The starting design is a helical minibinder of 69 residues that lays its second helix across the strands and loops of its target, a cupin type-2 domain-containing protein from Phanerochaetaceae. Every structure here is modelled, and every verdict on binding comes from a computed assessment of the interface, not from a measurement.

Target sequence: MTANRDSLPYRISTSELPAESFRTIPHPLNPECIRQSFSLGDACGLTKLGVHVCRVAPHTQSSVLHWHSNEDEWIYILEAGGSGATVIIQAGDDAALKEEKAQKGDFFAFPAGKRISHALRAGDQELVYLCSGSRLEMDVCTYPSVGKSLVIDRTKGGSNWFVNESAKERW

Starting design: SEESARRDRELIESLEALAAADPSDPADRREIDRSSSALRYRHFKRRSSSSPEVVARARELLARISALQ

The predicted pose of the binder on its target:
């Protein structure tokens, strides 16, 4: 371990984080979806939850639309600018996409197993939000629009794998 | 101070270890992802107390770690 968890802070002021604290993350399934992220949870020693503060440049999408089989996920909008941001929703894997306004103070909850794929898009100004999810040993993150799932394996020796949905066979 | 020099040494050693990790190894991948924010934050909090040489080295190592992610 590169840091002793007992020595980690219990408080980080996100308003004081410099830009170089953030990691730029283009999405592996669509590199035009880009966010800057700082893991508050890891920096403070949380192990059962992921907690990130994320920044998304104007007119940029945060991620590829997805839902989780085994992760409760929530998002809270900290800043979206005067014109606001957009939440993109696909309620059901075959449903049409809907776009809804999203603004500072909005809370979104995406319970594990609920097939509501989601992503955010910044408007005219930078979007800043908190994103959190439970961190269980096994999870599947499904991306219906691109026909892929990410199998997340946090067990010892495990790793994450993309699989094509077309490879599924009924049990 | 002696304590400040010790903390700088510990930060640099931790950054060097993480920068040397193999991103194709699952355990190393998890350690890179889990530790990088904590080390970035520690660098941020220490940069006004550390010598310019330590700050520059930490920035170089953090850039290498980012390239592994």
């Amino acid at each position: 371990m590169t840091a002793n968890r007992d020595s980690l802070p219990y408080r980080i002021s996100t308003s004081e984080l410099p830009a170089e604290s953030f990691r730029t993350i283009p999405h592996p399934l669509n590199p035009e979806c880009i966010r800057q992220s700082f893991s508050l949870g890891d920096a403070c020693g949380l192990t059962k939850l992921g907690v990130h503060v994320c920044r998304v440049a104007p007119h940029t999408q945060s991620s590829v639309l997805h839902w989780h089989s085994n992760e409760d996920e929530w998002i809270y909008i900290l800043e979206a600018g005067g014109s606001g941001a957009t939440v993109i929703i696909q309620a059901g894997d075959d449903a049409a996409l809907k776009e809804e306004k999203a603004q500072k103070g909005d809370f979104f909850a995406f319970p594990a197993g609920k097939r509501i794929s989601h992503a955010l898009r910044a408007g005219d100004q930078e979007l800043v939000y908190l994103c959190s999810g439970s961190r269980l040993e096994m999870d599947v993150c499904t991306y219906p629009s691109v026909g892929k799932s990410l199998v997340i394996d946090r067990t010892k020796g495990g790793s994450n794998w993309f699989v094509n949905e077309s490879a599924k066979e009924r049990w | 101070s002696e304590e400040s020099a010790r903390r700088d040494r510990e930060l640099i050693e931790s950054l060097e270890a993480l920068a040397a990790a193999d991103p194709s190894d699952p355990a190393d991948r998890r350690e890179i992802d889990r530790s990088s924010s904590a080390l970035r934050y520690r660098h941020f909090k220490r940069r006004s107390s550390s010598s310019p040489e330590v700050v520059a080295r930490a920035r170089e190592l953090l850039a290498r770690i980012s390239a592994l992610q």

Midway along that helix, the binder's Ser37 and Tyr41 meet the target around Phe38. Toward one end, binder Arg30 reaches a target loop at Gly158; toward the other, binder Arg47 forms a salt bridge with target Glu20.

What does R30E/R34M/S37Y do, when Arg30 hydrogen-bonds to the backbone of target Gly158, Arg34 rests on target Asp42, and Ser37 lies against target Phe38 and Ser39, bonding to the latter's backbone? The modelled interaction gets weaker. Glu30 has no lasting contact and Met34 only grazes the surface, although Tyr37 spreads over a wider patch and bonds to the backbone of the target's own Ser37. The lost hydrogen bonds may be the cost, but the three changes cannot be separated.

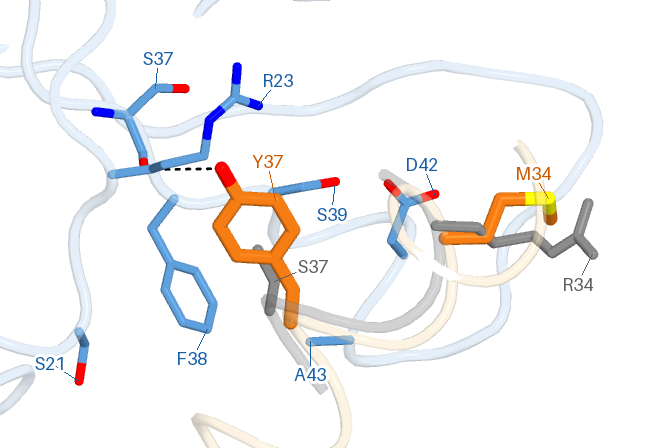
S37Y and R34M near target Arg23, Phe38, Ser39 and Asp42, with old side chains in gray, new ones in orange and target residues in blue. Dashes in these pictures mark polar contacts in a single prediction; the text follows the consensus of the predictions, so the two can differ.

Suppose only the arginine resting on target Asp42 is changed, by R34H: what follows? The variant scores level with the start, which remains the working design. His34 keeps the contact with Asp42 and adds a hydrogen bond to it, perhaps an even trade for a positive charge near that acid.

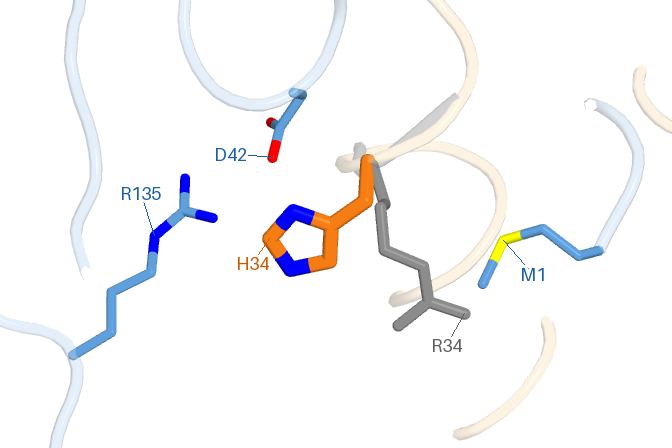
R34H beside target Met1, Asp42 and Arg135.

How does the helix fare with S37F/Y41N/F44K, given that Ser37 bonds to target Ser39, Tyr41 nestles among target Pro9, Ile12, Leu17 and Phe38, and Phe44 covers target Glu16 and Pro18? It is far less likely to bind, by the model, which cannot place it reliably. Stripping two aromatic rings from largely nonpolar contacts while enlarging the serine is a plausible cause.

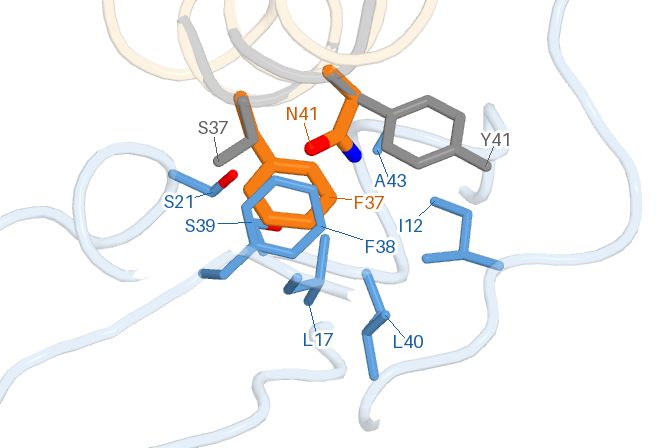
S37F and Y41N, laid onto the earlier design's pose, with target Ile12, Leu17, Phe38 and Ser39.

What happens with R30L alone, which replaces the arginine bonded to the backbone of target Gly158? The variant scores below the working design. Leu30 finds no stable partner. Neither leucine nor the earlier glutamate can donate a side-chain hydrogen bond, which suggests that this target loop favors a long donor.

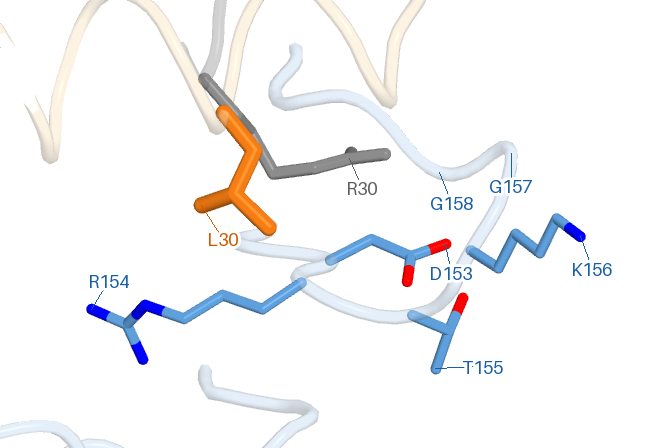
R30L facing the target loop from Asp153 to Gly158.

What about S14Y/P26A/Y41E, where Ser14 has no regular partner, Pro26 brushes target Gly157 and Gly158, and Tyr41 fills the target's nonpolar patch? The modelled interface deteriorates severely, and no dependable binding arrangement emerges. Burying a carboxylate among hydrophobic side chains is costly, so Glu41 is a reasonable suspect, though the other changes may contribute.

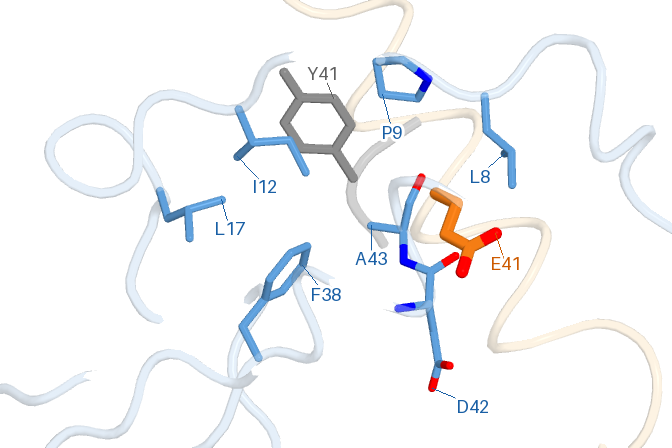
Y41E among target Pro9, Ile12, Leu17 and Phe38.

The binder's Ala27, early in the second helix, makes no sustained contact, so what comes of A27D? The modelled interaction gets stronger, and this becomes the working design. Asp27 lies against target Lys156, forms a salt bridge with it and hydrogen-bonds to the backbone of target Gly157. Binder Pro26 and Arg30 also settle against target Gly158 and Arg154, respectively, so the complementary charge appears to secure the whole loop.

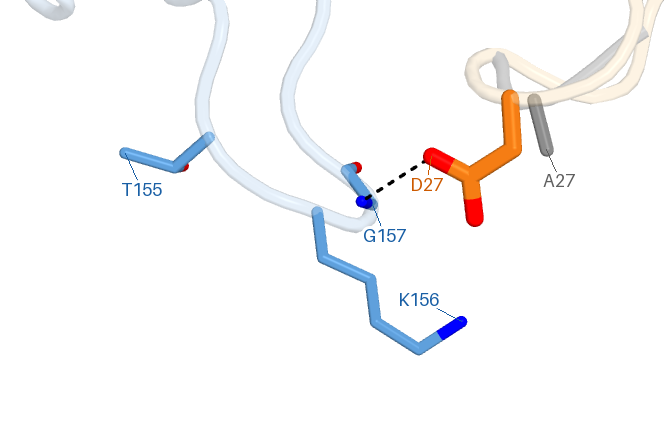
A27D with target Thr155, Lys156 and Gly157.

In the first helix, where Ala17 just reaches target Met1, what is the effect of A17V? Predicted affinity is essentially unchanged, and alanine stays. Val17 only skims target Thr2, apparently exchanging one marginal contact for another.

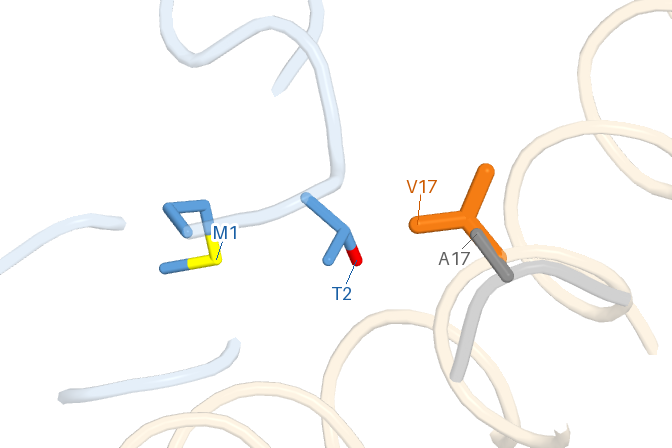
A17V near target Met1 and Thr2.

How does S14M/Y41I/Q69T compare, when Ser14 now grazes target Met1, Tyr41 occupies the nonpolar patch, and Gln69 leans on target Arg23 and bonds to it through its own backbone? It scores far below the working design. Met14 meets target Ala3, while Thr69 hydrogen-bonds and binder Asp33 forms a salt bridge to target Arg23. Ile41, however, keeps only target Leu17 and Phe38, losing Pro9 and Ile12. That change is not isolated, but hydrophobicity without tyrosine's reach seems insufficient.

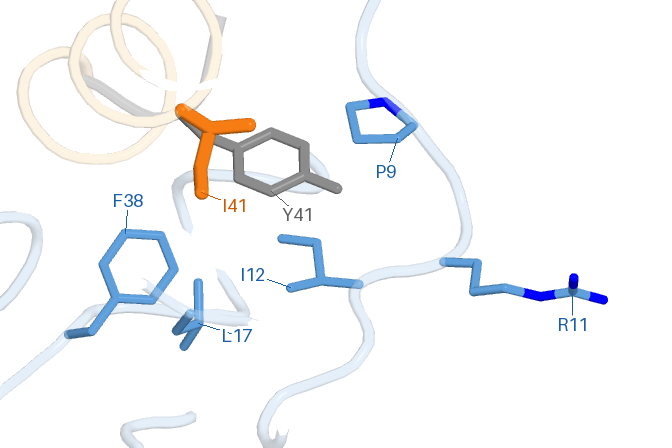
Y41I with target Pro9, Ile12, Leu17 and Phe38.

What if F44E puts an acid in place of the ring that lies on target Pro18? The change is expected to reduce affinity. Glu44 still touches the proline, but it sits close to target Glu20, and repulsion between the acids probably adds to the loss of a flat packing surface.

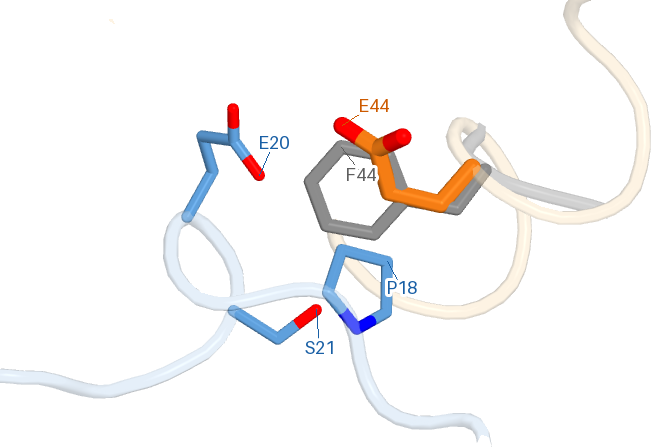
F44E beside target Pro18, Glu20 and Ser21.

And S37I, at the serine that touches target Phe38 and bonds to the backbone of target Ser39? The modelled interaction gets much weaker. Ile37 touches both residues but cannot make the hydrogen bond. Binder Arg34 and Ala38 gain packing while binder Gln69 loses its packing against target Arg23, hinting that the binder shifts. The missing hydroxyl and the branched shape may matter more than size, since the trial with a larger, hydrogen-bonding tyrosine here suffers less.

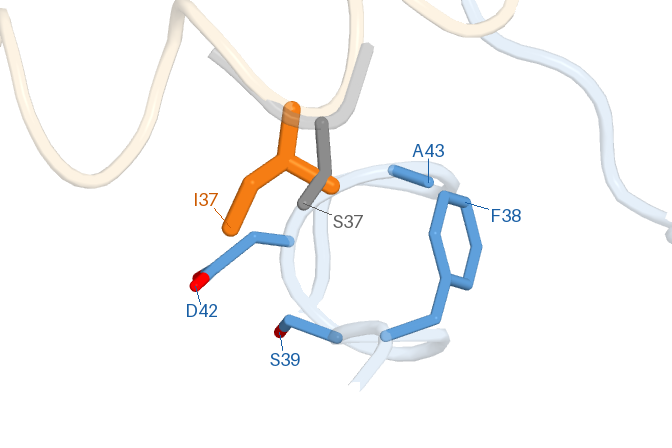
S37I with target Phe38, Ser39, Asp42 and Ala43.

What does S14G do by removing a first-helix side chain that lightly touches target Met1? The modelled interface holds about steady, and serine is retained. Gly14 makes the same faint contact, while binder Arg34 comes against target Asp42 but also near the positive target Arg135. The serine seems to contribute little in this setting.

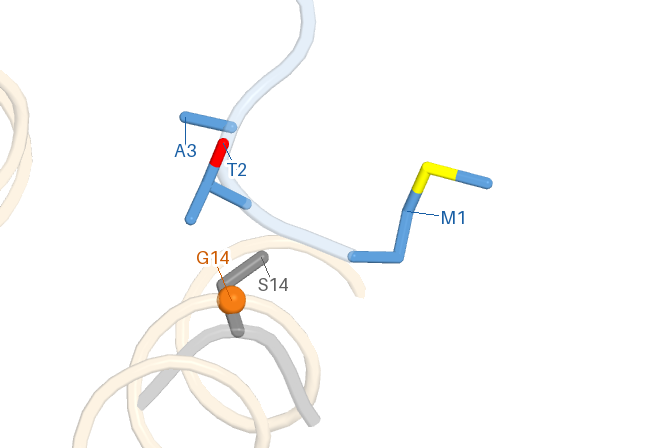
S14G near target Met1, Thr2 and Ala3.

The binder's Arg42 has no persistent target partner, so how does the charge reversal R42E turn out? It scores about the same as the working design and is not kept. Glu42 is equally unengaged, which probably explains the indifference to charge.

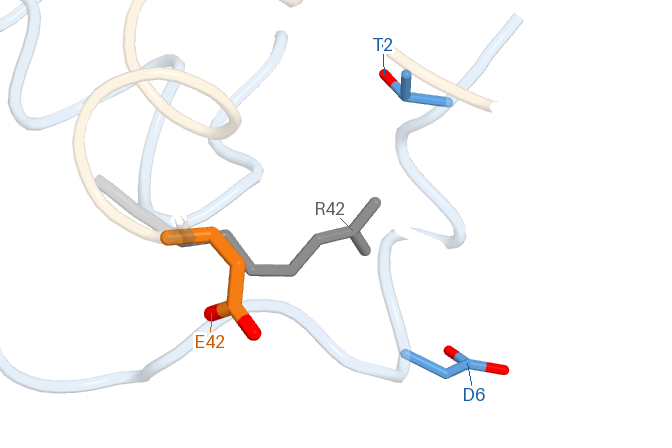
R42E with target Thr2 and Asp6.

Where does A21L/H43F/F44H lead, given that Ala21, in a loop, and His43 make no regular contact, while Phe44 lies on target Pro18? The modelled interface improves, and all three changes enter the working design. His44 keeps the proline contact and adds a hydrogen bond to the backbone of target Glu16. Phe43 brushes target Glu20, Leu21 remains free, and Arg59 in the binder's third helix gains a salt bridge to that glutamate. A ring that also hydrogen-bonds may suit this polar edge, but the credit belongs to the set.

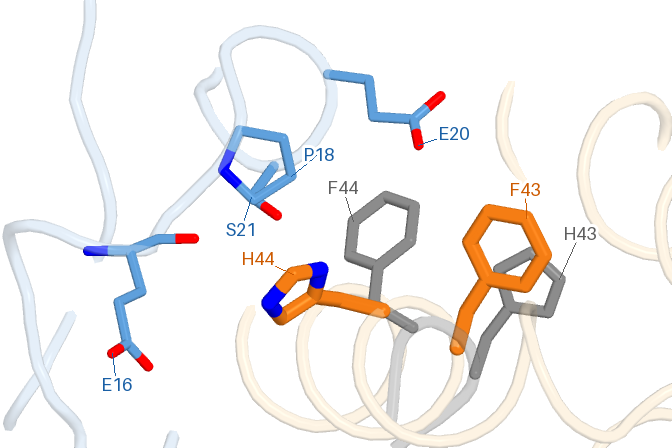
F44H and H43F beside target Glu16, Pro18, Glu20 and Ser21.

What happens when D33N neutralizes an aspartate at the fringe of target Arg23 and Asp42? The variant is about as likely to bind, by the model, and aspartate stays. Asn33 keeps the same slight contacts; with both charges nearby, lost attraction and lost repulsion may cancel.

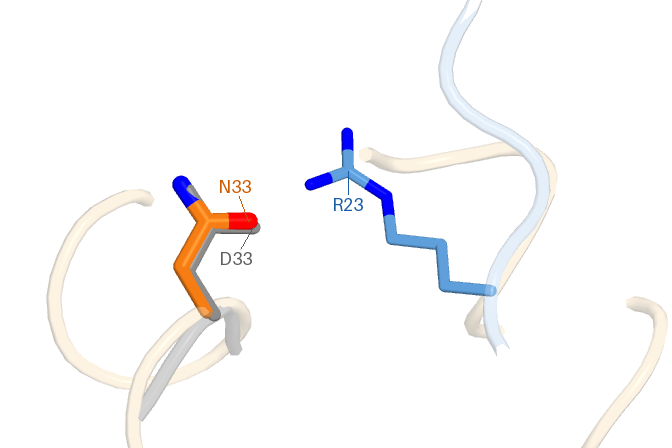
D33N near target Arg23.

How about E31F/R40Y/Y41F, where Glu31 hydrogen-bonds to target Thr2, Arg40 rests on target Ser21, and Tyr41 spans the nonpolar patch? These changes are expected to reduce affinity greatly. Phe31 loses the bond and only skims target Met1 and Ala3, Tyr40 lies on target Glu20 and Ser21, and Phe41 keeps the patch except for target Phe38. Binder Arg30 also loses a bond to the backbone of target Thr155, and binder Arg59 its salt bridge. The disturbance is widespread, so the missing hydroxyl at position 41 cannot be singled out.

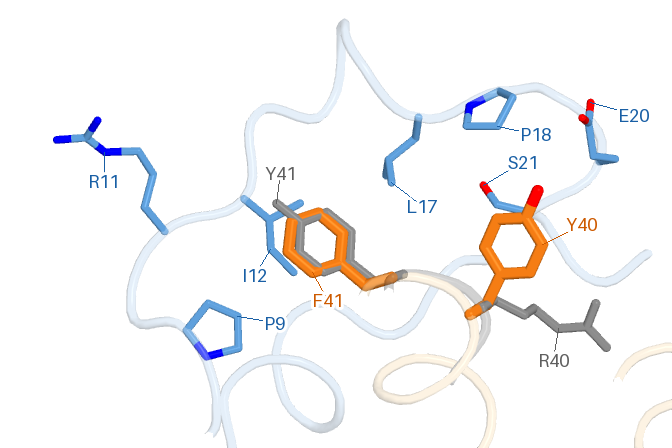
Y41F and R40Y with target Pro9, Ile12, Leu17, Glu20 and Ser21.

What does A38L do in the middle of the second helix, where alanine only just reaches target Leu8, Asp42 and Ala43? The variant scores above the working design and replaces it. Leu38 fits against target Leu8 and Ala43, probably filling nonpolar space that a methyl group leaves open. Binder Glu10 gains a hydrogen bond to target Asn4, and binder Ala17 and Leu21 close on target Thr2. Binder Asp27 gives up its packing on target Lys156 but keeps the salt bridge.

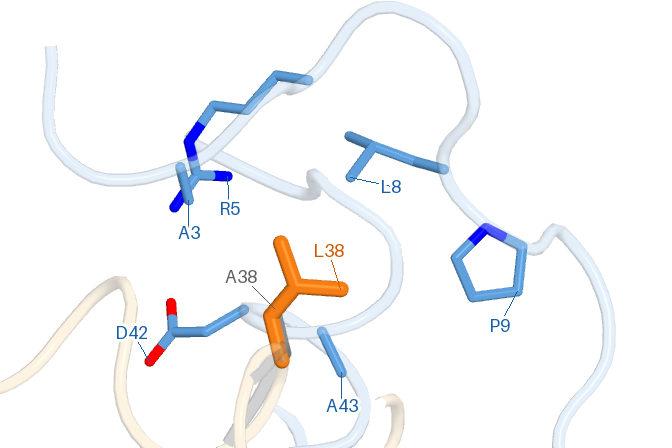
A38L among target Arg5, Leu8, Pro9, Asp42 and Ala43.

The best design overall carries A21L/A27D/A38L/H43F/F44H. It scores far above the start, and its interface is predicted with confidence.

Final design: SEESARRDRELIESLEALAALDPSDPDDRREIDRSSSLLRYRFHKRRSSSSPEVVARARELLARISALQ

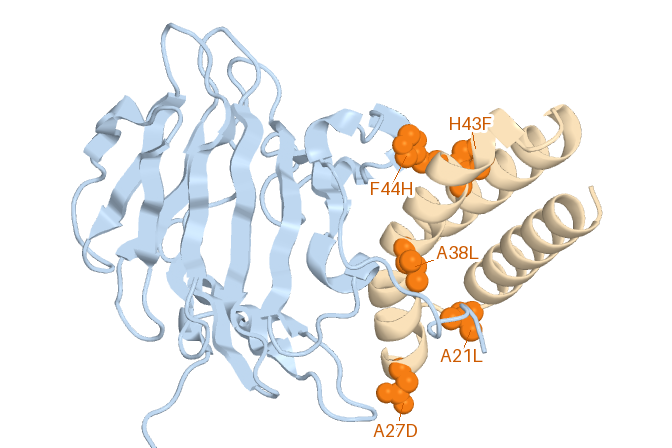
The final complex, with the target in pale blue, the binder in pale orange and side chains that differ from the start as orange spheres.

For this target, the predictions favor a binder helix centred on Tyr41, covering target Pro9, Ile12, Leu17 and Phe38, with a small hydrogen-bonding serine at 37 and a hydrophobic leucine at 38. At one end, the target loop from Asp153 to Gly158 is best served by an acid at binder position 27 and an arginine at 30. At the other, the model prefers a ring at 44 over target Pro18, histidine in the best design, with binder Arg47 and Arg59 answering target Glu20.

The single changes tried at binder positions 14, 17, 33, 34 and 42 make little predicted difference. The predictions argue against an acid at 44, a branched hydrophobe at 37 and loss of the donor at 30. They also favor leaving Tyr41 alone: although it is only ever changed alongside other residues, every variant lacking it scores far below the working design.